The target is a PUB domain-containing protein from Araneidae.

Target sequence: MLDKQSLCRYMGDLISGNDSKVSRTAIETLLTIHRNILYNEKDVHFRAINPDNPNFNEKVWSVVPARMFMKKCGWVPAHNRIFFNSDEALVDIIEILLQYR

Starting antibody Fv, numbered sequentially along each chain: VH: EVQLVESGGGVVQPGRSLRLSCAASGFTLSGYDRHWVRQAPGRGLEWVAVILVDGNEKHYVDSVKGRFTISRDNSKNTLYLQMNSLRAEDTAVYFCASRSKRGSRLKDYWGQGTLVTVSS VL: DIQMTQSPSSLSASVGDRVTITCRASQSVQAKLNWYQQKPGKAPNLLIFAYELPKSGVPSRFSGSGSGTEFTLTISSLQPEDFAAYYCLQDFQYPYTFGQGTRLEIK

The two are predicted to dock like this:
Amino acid sequence: MLDKQSLCRYMGDLISGNDSKVSRTAIETLLTIHRNILYNEKDVHFRAINPDNPNFNEKVWSVVPARMFMKKCGWVPAHNRIFFNSDEALVDIIEILLQYR
Amino acid sequence: EVQLVESGGGVVQPGRSLRLSCAASGFTLSGYDRHWVRQAPGRGLEWVAVILVDGNEKHYVDSVKGRFTISRDNSKNTLYLQMNSLRAEDTAVYFCASRSKRGSRLKDYWGQGTLVTVSS
Amino acid sequence: DIQMTQSPSSLSASVGDRVTITCRASQSVQAKLNWYQQKPGKAPNLLIFAYELPKSGVPSRFSGSGSGTEFTLTISSLQPEDFAAYYCLQDFQYPYTFGQGTRLEIK
């Protein structure tokens, strides 16, 4: 079951703990990631991210509340990637991100 | 093919009862939040009731509380609305609808509606 | 209860026009705002959920925007099949409530 309280808390921490450019970039990147999964459900490419990718790392993974948000959404590590397979939570995740956009 | 079919509508006098049924095919209703929505002739949509996926949590619009009961029979893949103490203002087409946030897309299915006319 | 107020209640437009319908909530519904289309004698069809997310198969000319208490459905270039009634629905809290509807008619 998705822990919506913790997700909202991480979004609050993201906004209060960073300048608006950093927090907005993280939220928009998280929205793009999850919308891509939503609209491309058969393409497993969208369900795997290399957290060392410089663009993703700078925008999301190095920003602590954004990383914690992703982990709490159900992104789990395997080898050098993180993977998402919690489709039952996907619409709720996007709704929370839209609330804090 | 996914289909919801309502039945049990008709013309009744005020104070009487009707039971509406909504039979599902092509999917299993027990995996969905199940709703009744009504529309008076020439009027807008009004949400009436829901029974959540767990089958226990139910909610109603205030105007029908104590008179209407939403229920289901999972073995028949069917949703019900028991309507007691009917009033003229309950006259409407009644739609059943099923919604799920499970999976990668929102699933939102509606039946064609059944007409209930409450008239003296 | 959360009241949803749509404007306009009706409007006339021509094929090719850009149309905007607004829905205002009496209190925040966060992102839980949906747009439905309903043609005469038919069940409603979901167009947009979470105020901006199109349902699968919905033409790209339909878009949603807004936040919290004020939401907009835009049809960028009307087609003949778009003449219908449109309803917003909040699914933030029970009882769920629809707007009163907007009737979009051919000019």

All structures and binding changes below were computed from predicted interfaces, not measured.

## Variant 1: Edits in four loops

Heavy-chain R34M and S104V were combined with light-chain Q30N and K32S. R34 had no stable target contact, S104 grazed target L38 and D87, Q30 rested on target Q99, and K32 formed a salt bridge with target E95.

The thing to know about this set is that it greatly weakened the predicted interaction. The complex could not be modelled reliably, and the starting design remained the reference. Losing the salt bridge was one possible cause.

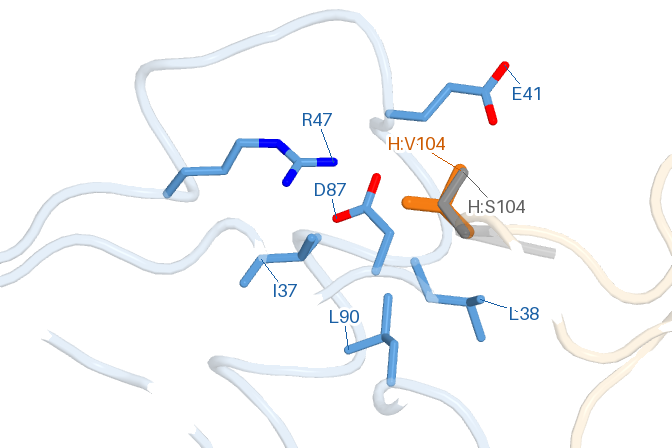
Heavy-chain S104V, with the old side chain gray, the new one orange, and target residues including L38, E41 and D87 blue. Dashes in these pictures mark polar contacts in a single prediction; the discussion ignores those that don't recur across predictions.

## Variant 2: Heavy-chain R105K

This edit replaced an arginine that had no consistent target partner. Introducing R105K left predicted affinity about the same, so it was not kept. The lysine brushed target L38 and E41, and preserving the positive charge probably made this a mild exchange.

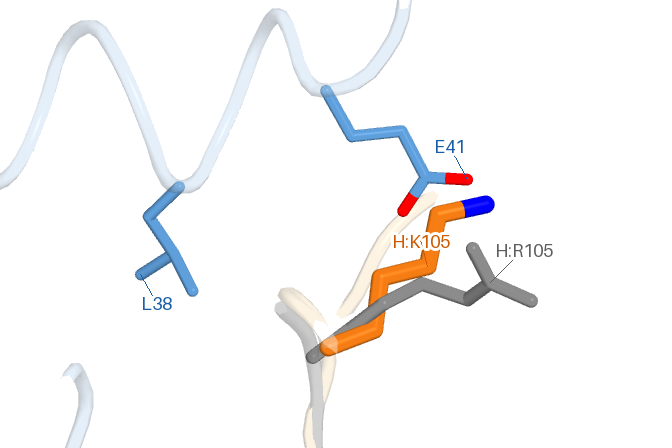
Heavy-chain R105K beside target L38 and E41.

## Variant 3: Light-chain A31R

The small A31 lay against target E95. The A31R change badly hurt predicted binding, leaving no dependable model of the complex. Although arginine can pair with glutamate, this position may have lacked room for it.

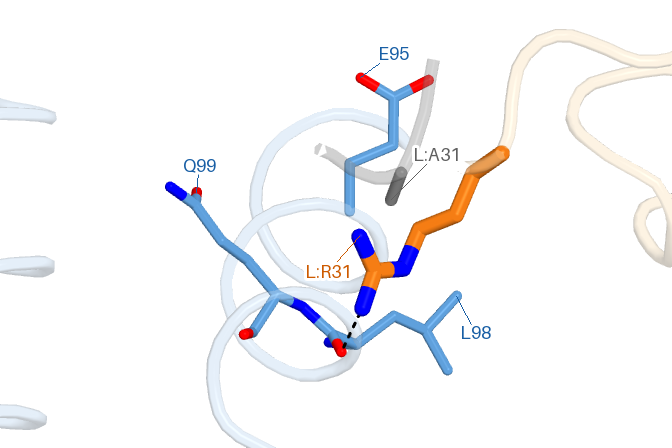
Light-chain A31R with target E95, L98 and Q99.

## Variant 4: Edits in both chains

Heavy-chain G31K and S104G accompanied light-chain Q30N and K55M. S104 had skimmed target L38 and D87, and Q30 had packed against target Q99, while G31 and K55 had no regular partners.

The main point about these edits is that they strengthened the predicted interaction, and all four passed into a new reference. G104 made a backbone-to-backbone hydrogen bond with target D87, N30 stayed on Q99, and K31 and M55 remained unengaged. Elsewhere, heavy-chain K101 gained packing on target V91, light-chain A31 shifted from target E95 to L98, and light-chain Y51 gained a hydrogen bond to target R101. Glycine's backbone freedom may have let the heavy-chain CDR3 loop settle, although no edit was tested alone.

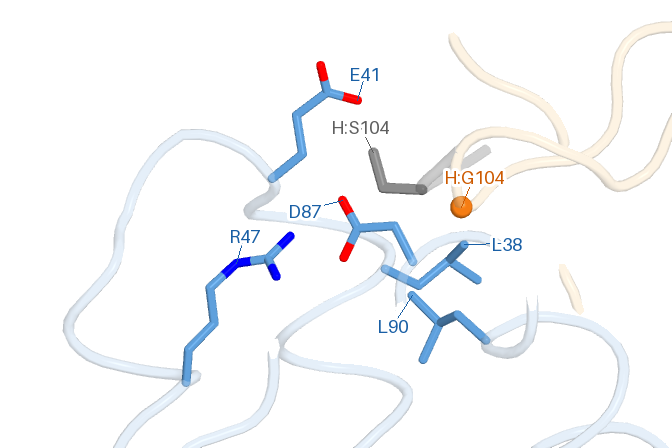
Heavy-chain S104G near target L38, E41 and D87.

## Variant 5: Light-chain L53V

L53 nestled against target R35, I94 and L98. Introducing L53V decreased predicted affinity, and the reference stood. Valine only grazed these residues and target L38 and Y39. Light-chain E52 gained packing on target R35, but light-chain Y51 lost its hydrogen bond and P54 its packing on target Y39. The shorter side chain probably filled this largely hydrophobic patch less well.

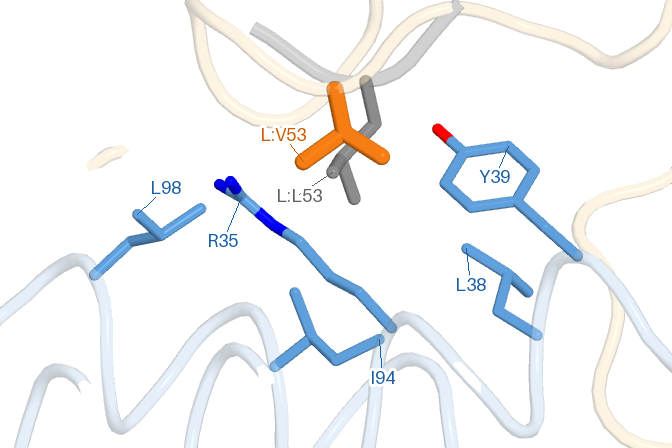
Light-chain L53V among target R35, L38, Y39, I94 and L98.

## Variant 6: Heavy-chain CDR3 and light-chain P54

Heavy-chain R102K, G103D and R105F were joined by light-chain P54A. In the reference, R102 leaned on target E88, G103 brushed target D87 and E88, and R105 now formed a salt bridge with target E41. P54 met target Y39 through packing and a backbone hydrogen bond.

The combined change severely hurt predicted binding, and no trustworthy placement emerged. Adding an acid beside an acidic patch while removing a salt bridge could have contributed, as could losing proline's rigidity.

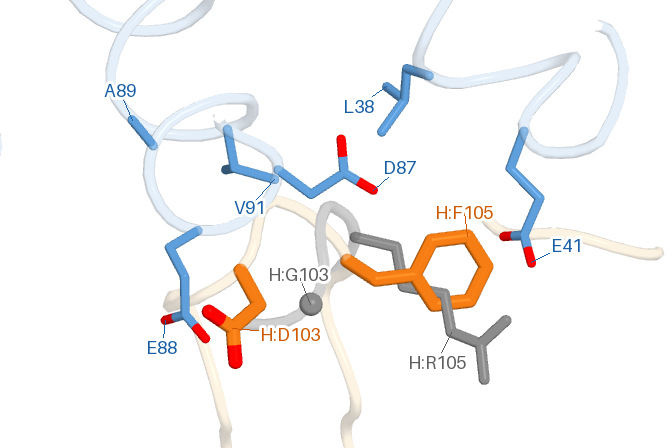
Heavy-chain R105F and G103D, laid onto the reference pose, near target E41, D87 and E88.

## Variant 7: Charged and nonpolar positions

Heavy-chain R105L came with light-chain K32Q, F49L and A50V. R105 and K32 had formed salt bridges with target E41 and E95, respectively. Framework residue F49 had rested on target V91, and A50 had skimmed target E95 and L98.

What mattered about this set was that it sharply weakened the predicted interaction. The antibody's position became uncertain, plausibly because neutral side chains could sustain neither salt bridge, though altered packing may also have mattered.

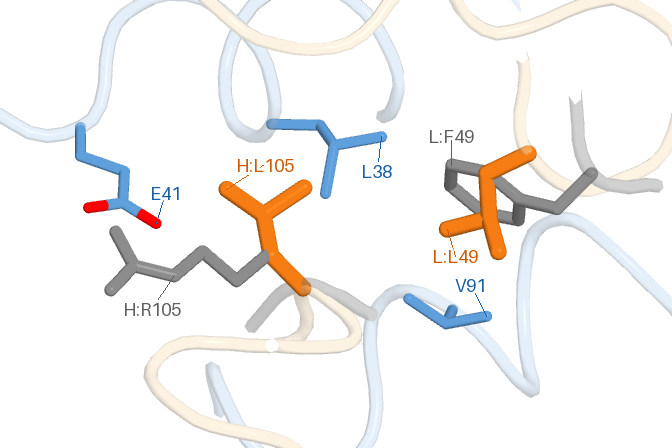
Heavy-chain R105L and light-chain F49L with target L38, E41 and V91.

## Variant 8: Light-chain Y51A

Y51 packed against target L98 and hydrogen-bonded to target R101. Introducing Y51A greatly decreased predicted affinity, and no reliable complex was obtained. Alanine, lacking both ring and hydroxyl, presumably could replace neither interaction.

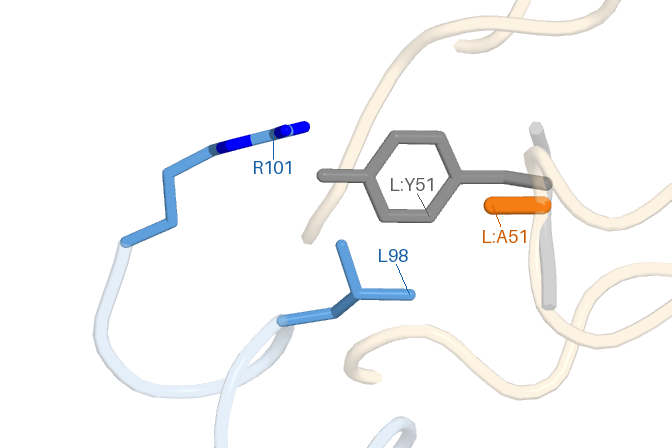
Light-chain Y51A beside target L98 and R101.

## Variant 9: Heavy-chain CDR3 and light-chain N30

Heavy-chain G103R, G104H and L106K were combined with light-chain N30Y. G103 had lightly touched target D87 and E88, G104 had bonded to the D87 backbone, L106 had grazed target V91, and N30 had lain on target Q99.

This change hurt predicted binding considerably. R103 and Y30 kept similar contacts, but H104 lost the backbone bond and K106 disengaged. Heavy-chain K101 lost its V91 packing and a salt bridge to target E95, and light-chain A31 left target L98. Added bulk may have displaced the loop, outweighing new packing elsewhere.

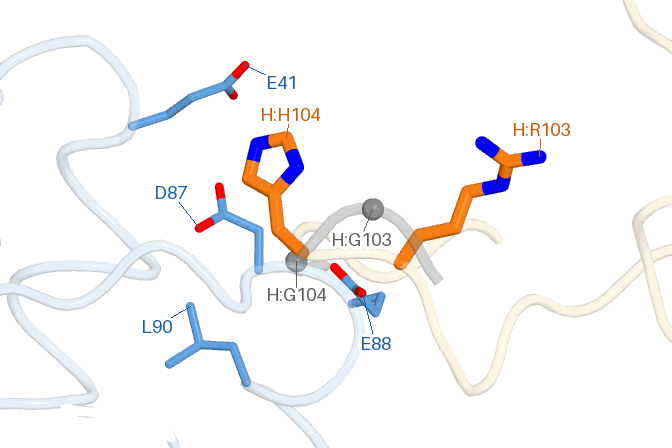
Heavy-chain G104H and G103R near target E41, D87, E88 and L90.

## Variant 10: Heavy-chain R102N

R102 lay against target E88. The thing to note about R102N is that it greatly weakened the predicted interaction. Asparagine found no lasting partner, although heavy-chain R105 gained packing on target L38. Arginine's reach and positive charge probably suited this acidic surface.

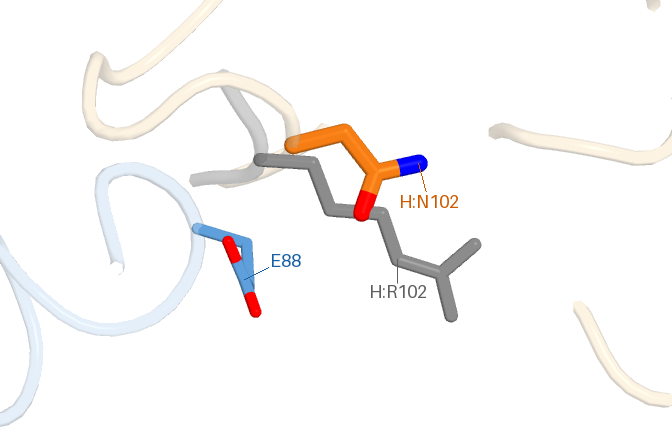
Heavy-chain R102N with target E88.

## Variant 11: Heavy-chain G104V

G104 hydrogen-bonded to the backbone of target D87. Introducing G104V lowered predicted affinity. Valine kept that bond and packed against target E41 and D87, but heavy-chain K101 lost its hold on target V91 and E95. The branched side chain seemingly gained local contacts at the expense of the loop's overall fit.

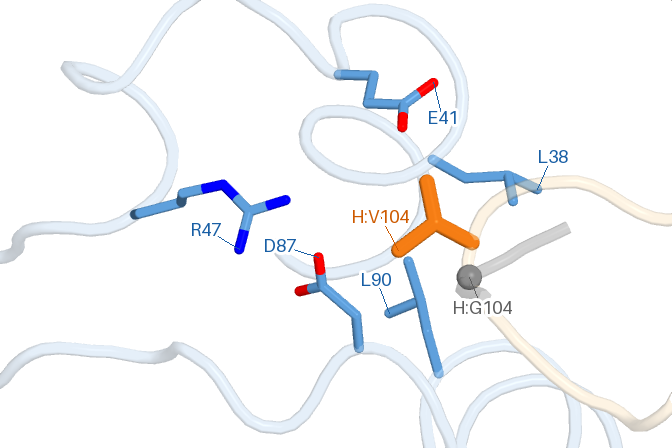
Heavy-chain G104V near target L38, E41 and D87.

## Variant 12: Heavy-chain G103Y

G103 made glancing contact with target D87 and E88. The G103Y change helped predicted binding, and this variant became the reference. Tyrosine merely brushed D87, so the contacts did not explain the gain.

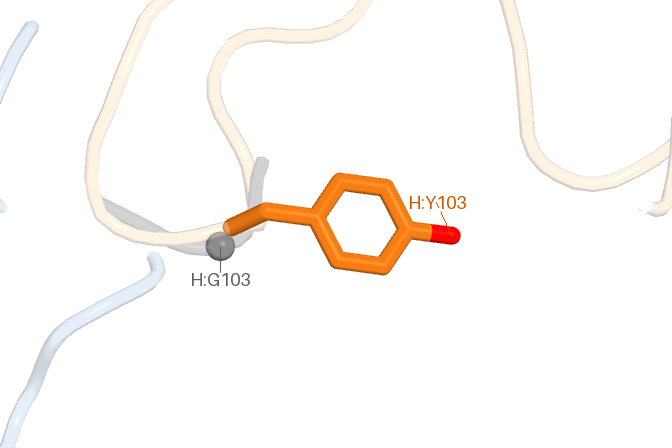
Heavy-chain G103Y, with no target residue near enough to be drawn.

## Variant 13: Light-chain Y51V

Y51 still engaged target L98 and R101. The key point about Y51V is that it left the predicted interaction far weaker. Valine held neither partner, and light-chain L53 shifted from target L98 to I94. Heavy-chain K101 gained a salt bridge to target D92 and light-chain A31 gained packing on target E95, without compensating. As with alanine, the missing ring and hydroxyl were the likely cause.

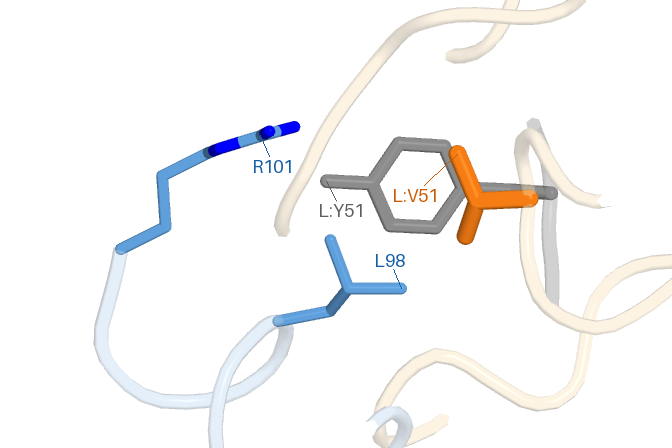
Light-chain Y51V beside target L98 and R101.

## Variant 14: Four heavy-chain edits

The edits were T28D, Y103G, G104V and R105K. T28 had no stable partner, Y103 grazed target D87, G104 bonded to its backbone, and R105 paired with target E41.

Introducing them greatly decreased predicted affinity. D28 stayed unengaged, and G103 made only light contacts. V104 packed against target L38, E41 and D87 without the backbone bond, while K105 only brushed E41. The lost polar interactions probably contributed, as may the reversal of G103Y.

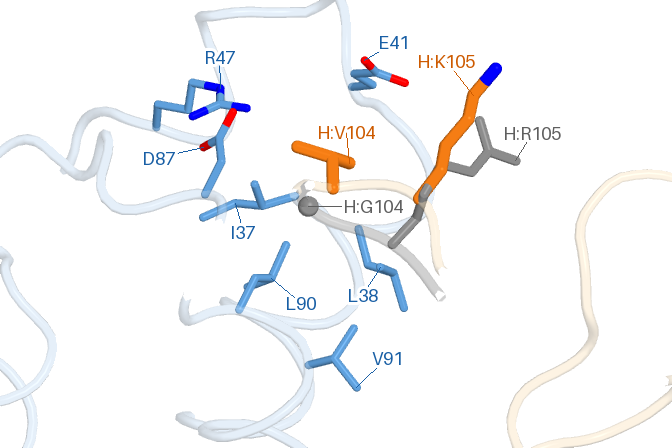
Heavy-chain G104V and R105K near target L38, E41 and D87.

## Variant 15: Four light-chain edits

The edits were A31R, F49V, A50E and E52K. A31 and E52 had packed against target L98 and F49 against target V91, while A50 had skimmed target E95 and L98. E52 also formed salt bridges with target R35 and R101.

The change badly hurt predicted binding, and the binding arrangement was unresolved. Lysine may have repelled the target arginines, but A31R alone had already been damaging, so the cause could not be isolated.

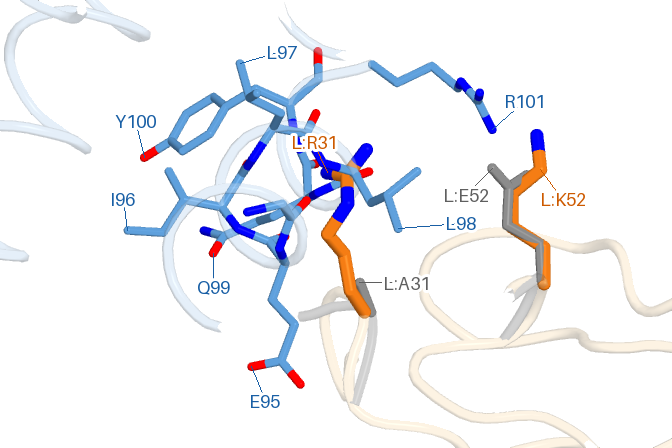
Light-chain A31R and E52K, laid onto the reference pose, near target E95, L98 and R101.

## The resulting design

Variant 12 was the best overall, with far better predicted binding than the start and a confidently modelled interface. It carried heavy-chain G31K, G103Y and S104G with light-chain Q30N and K55M.

Final sequence: VH: EVQLVESGGGVVQPGRSLRLSCAASGFTLSKYDRHWVRQAPGRGLEWVAVILVDGNEKHYVDSVKGRFTISRDNSKNTLYLQMNSLRAEDTAVYFCASRSKRYGRLKDYWGQGTLVTVSS VL: DIQMTQSPSSLSASVGDRVTITCRASQSVNAKLNWYQQKPGKAPNLLIFAYELPMSGVPSRFSGSGSGTEFTLTISSLQPEDFAAYYCLQDFQYPYTFGQGTRLEIK

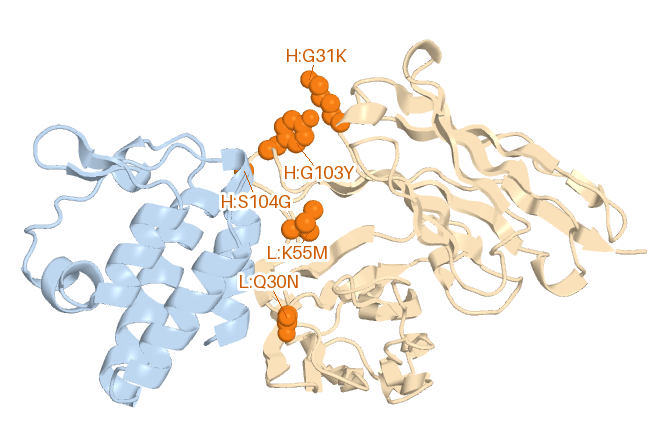
The final complex, with the target pale blue, the binder pale orange, and side chains differing from the start as orange spheres.

On the light chain, the predictions favored an aromatic, hydrogen-bonding Y51 and a full-length leucine at 53 around target L98, with a small residue at 31. The best design also retained acidic E52 against target R35 and R101, basic K32 against target E95, and nonpolar F49 and P54 on target V91 and Y39, though these were never edited alone.

On the heavy chain, they favored tyrosine at 103, glycine at 104 against the target D87 backbone, and basic K101, R102 and R105 facing target E95, E88 and E41. They argued against shortening light-chain Y51 or L53, adding bulk at light-chain 31 or heavy-chain 104, and removing charges that complemented the target.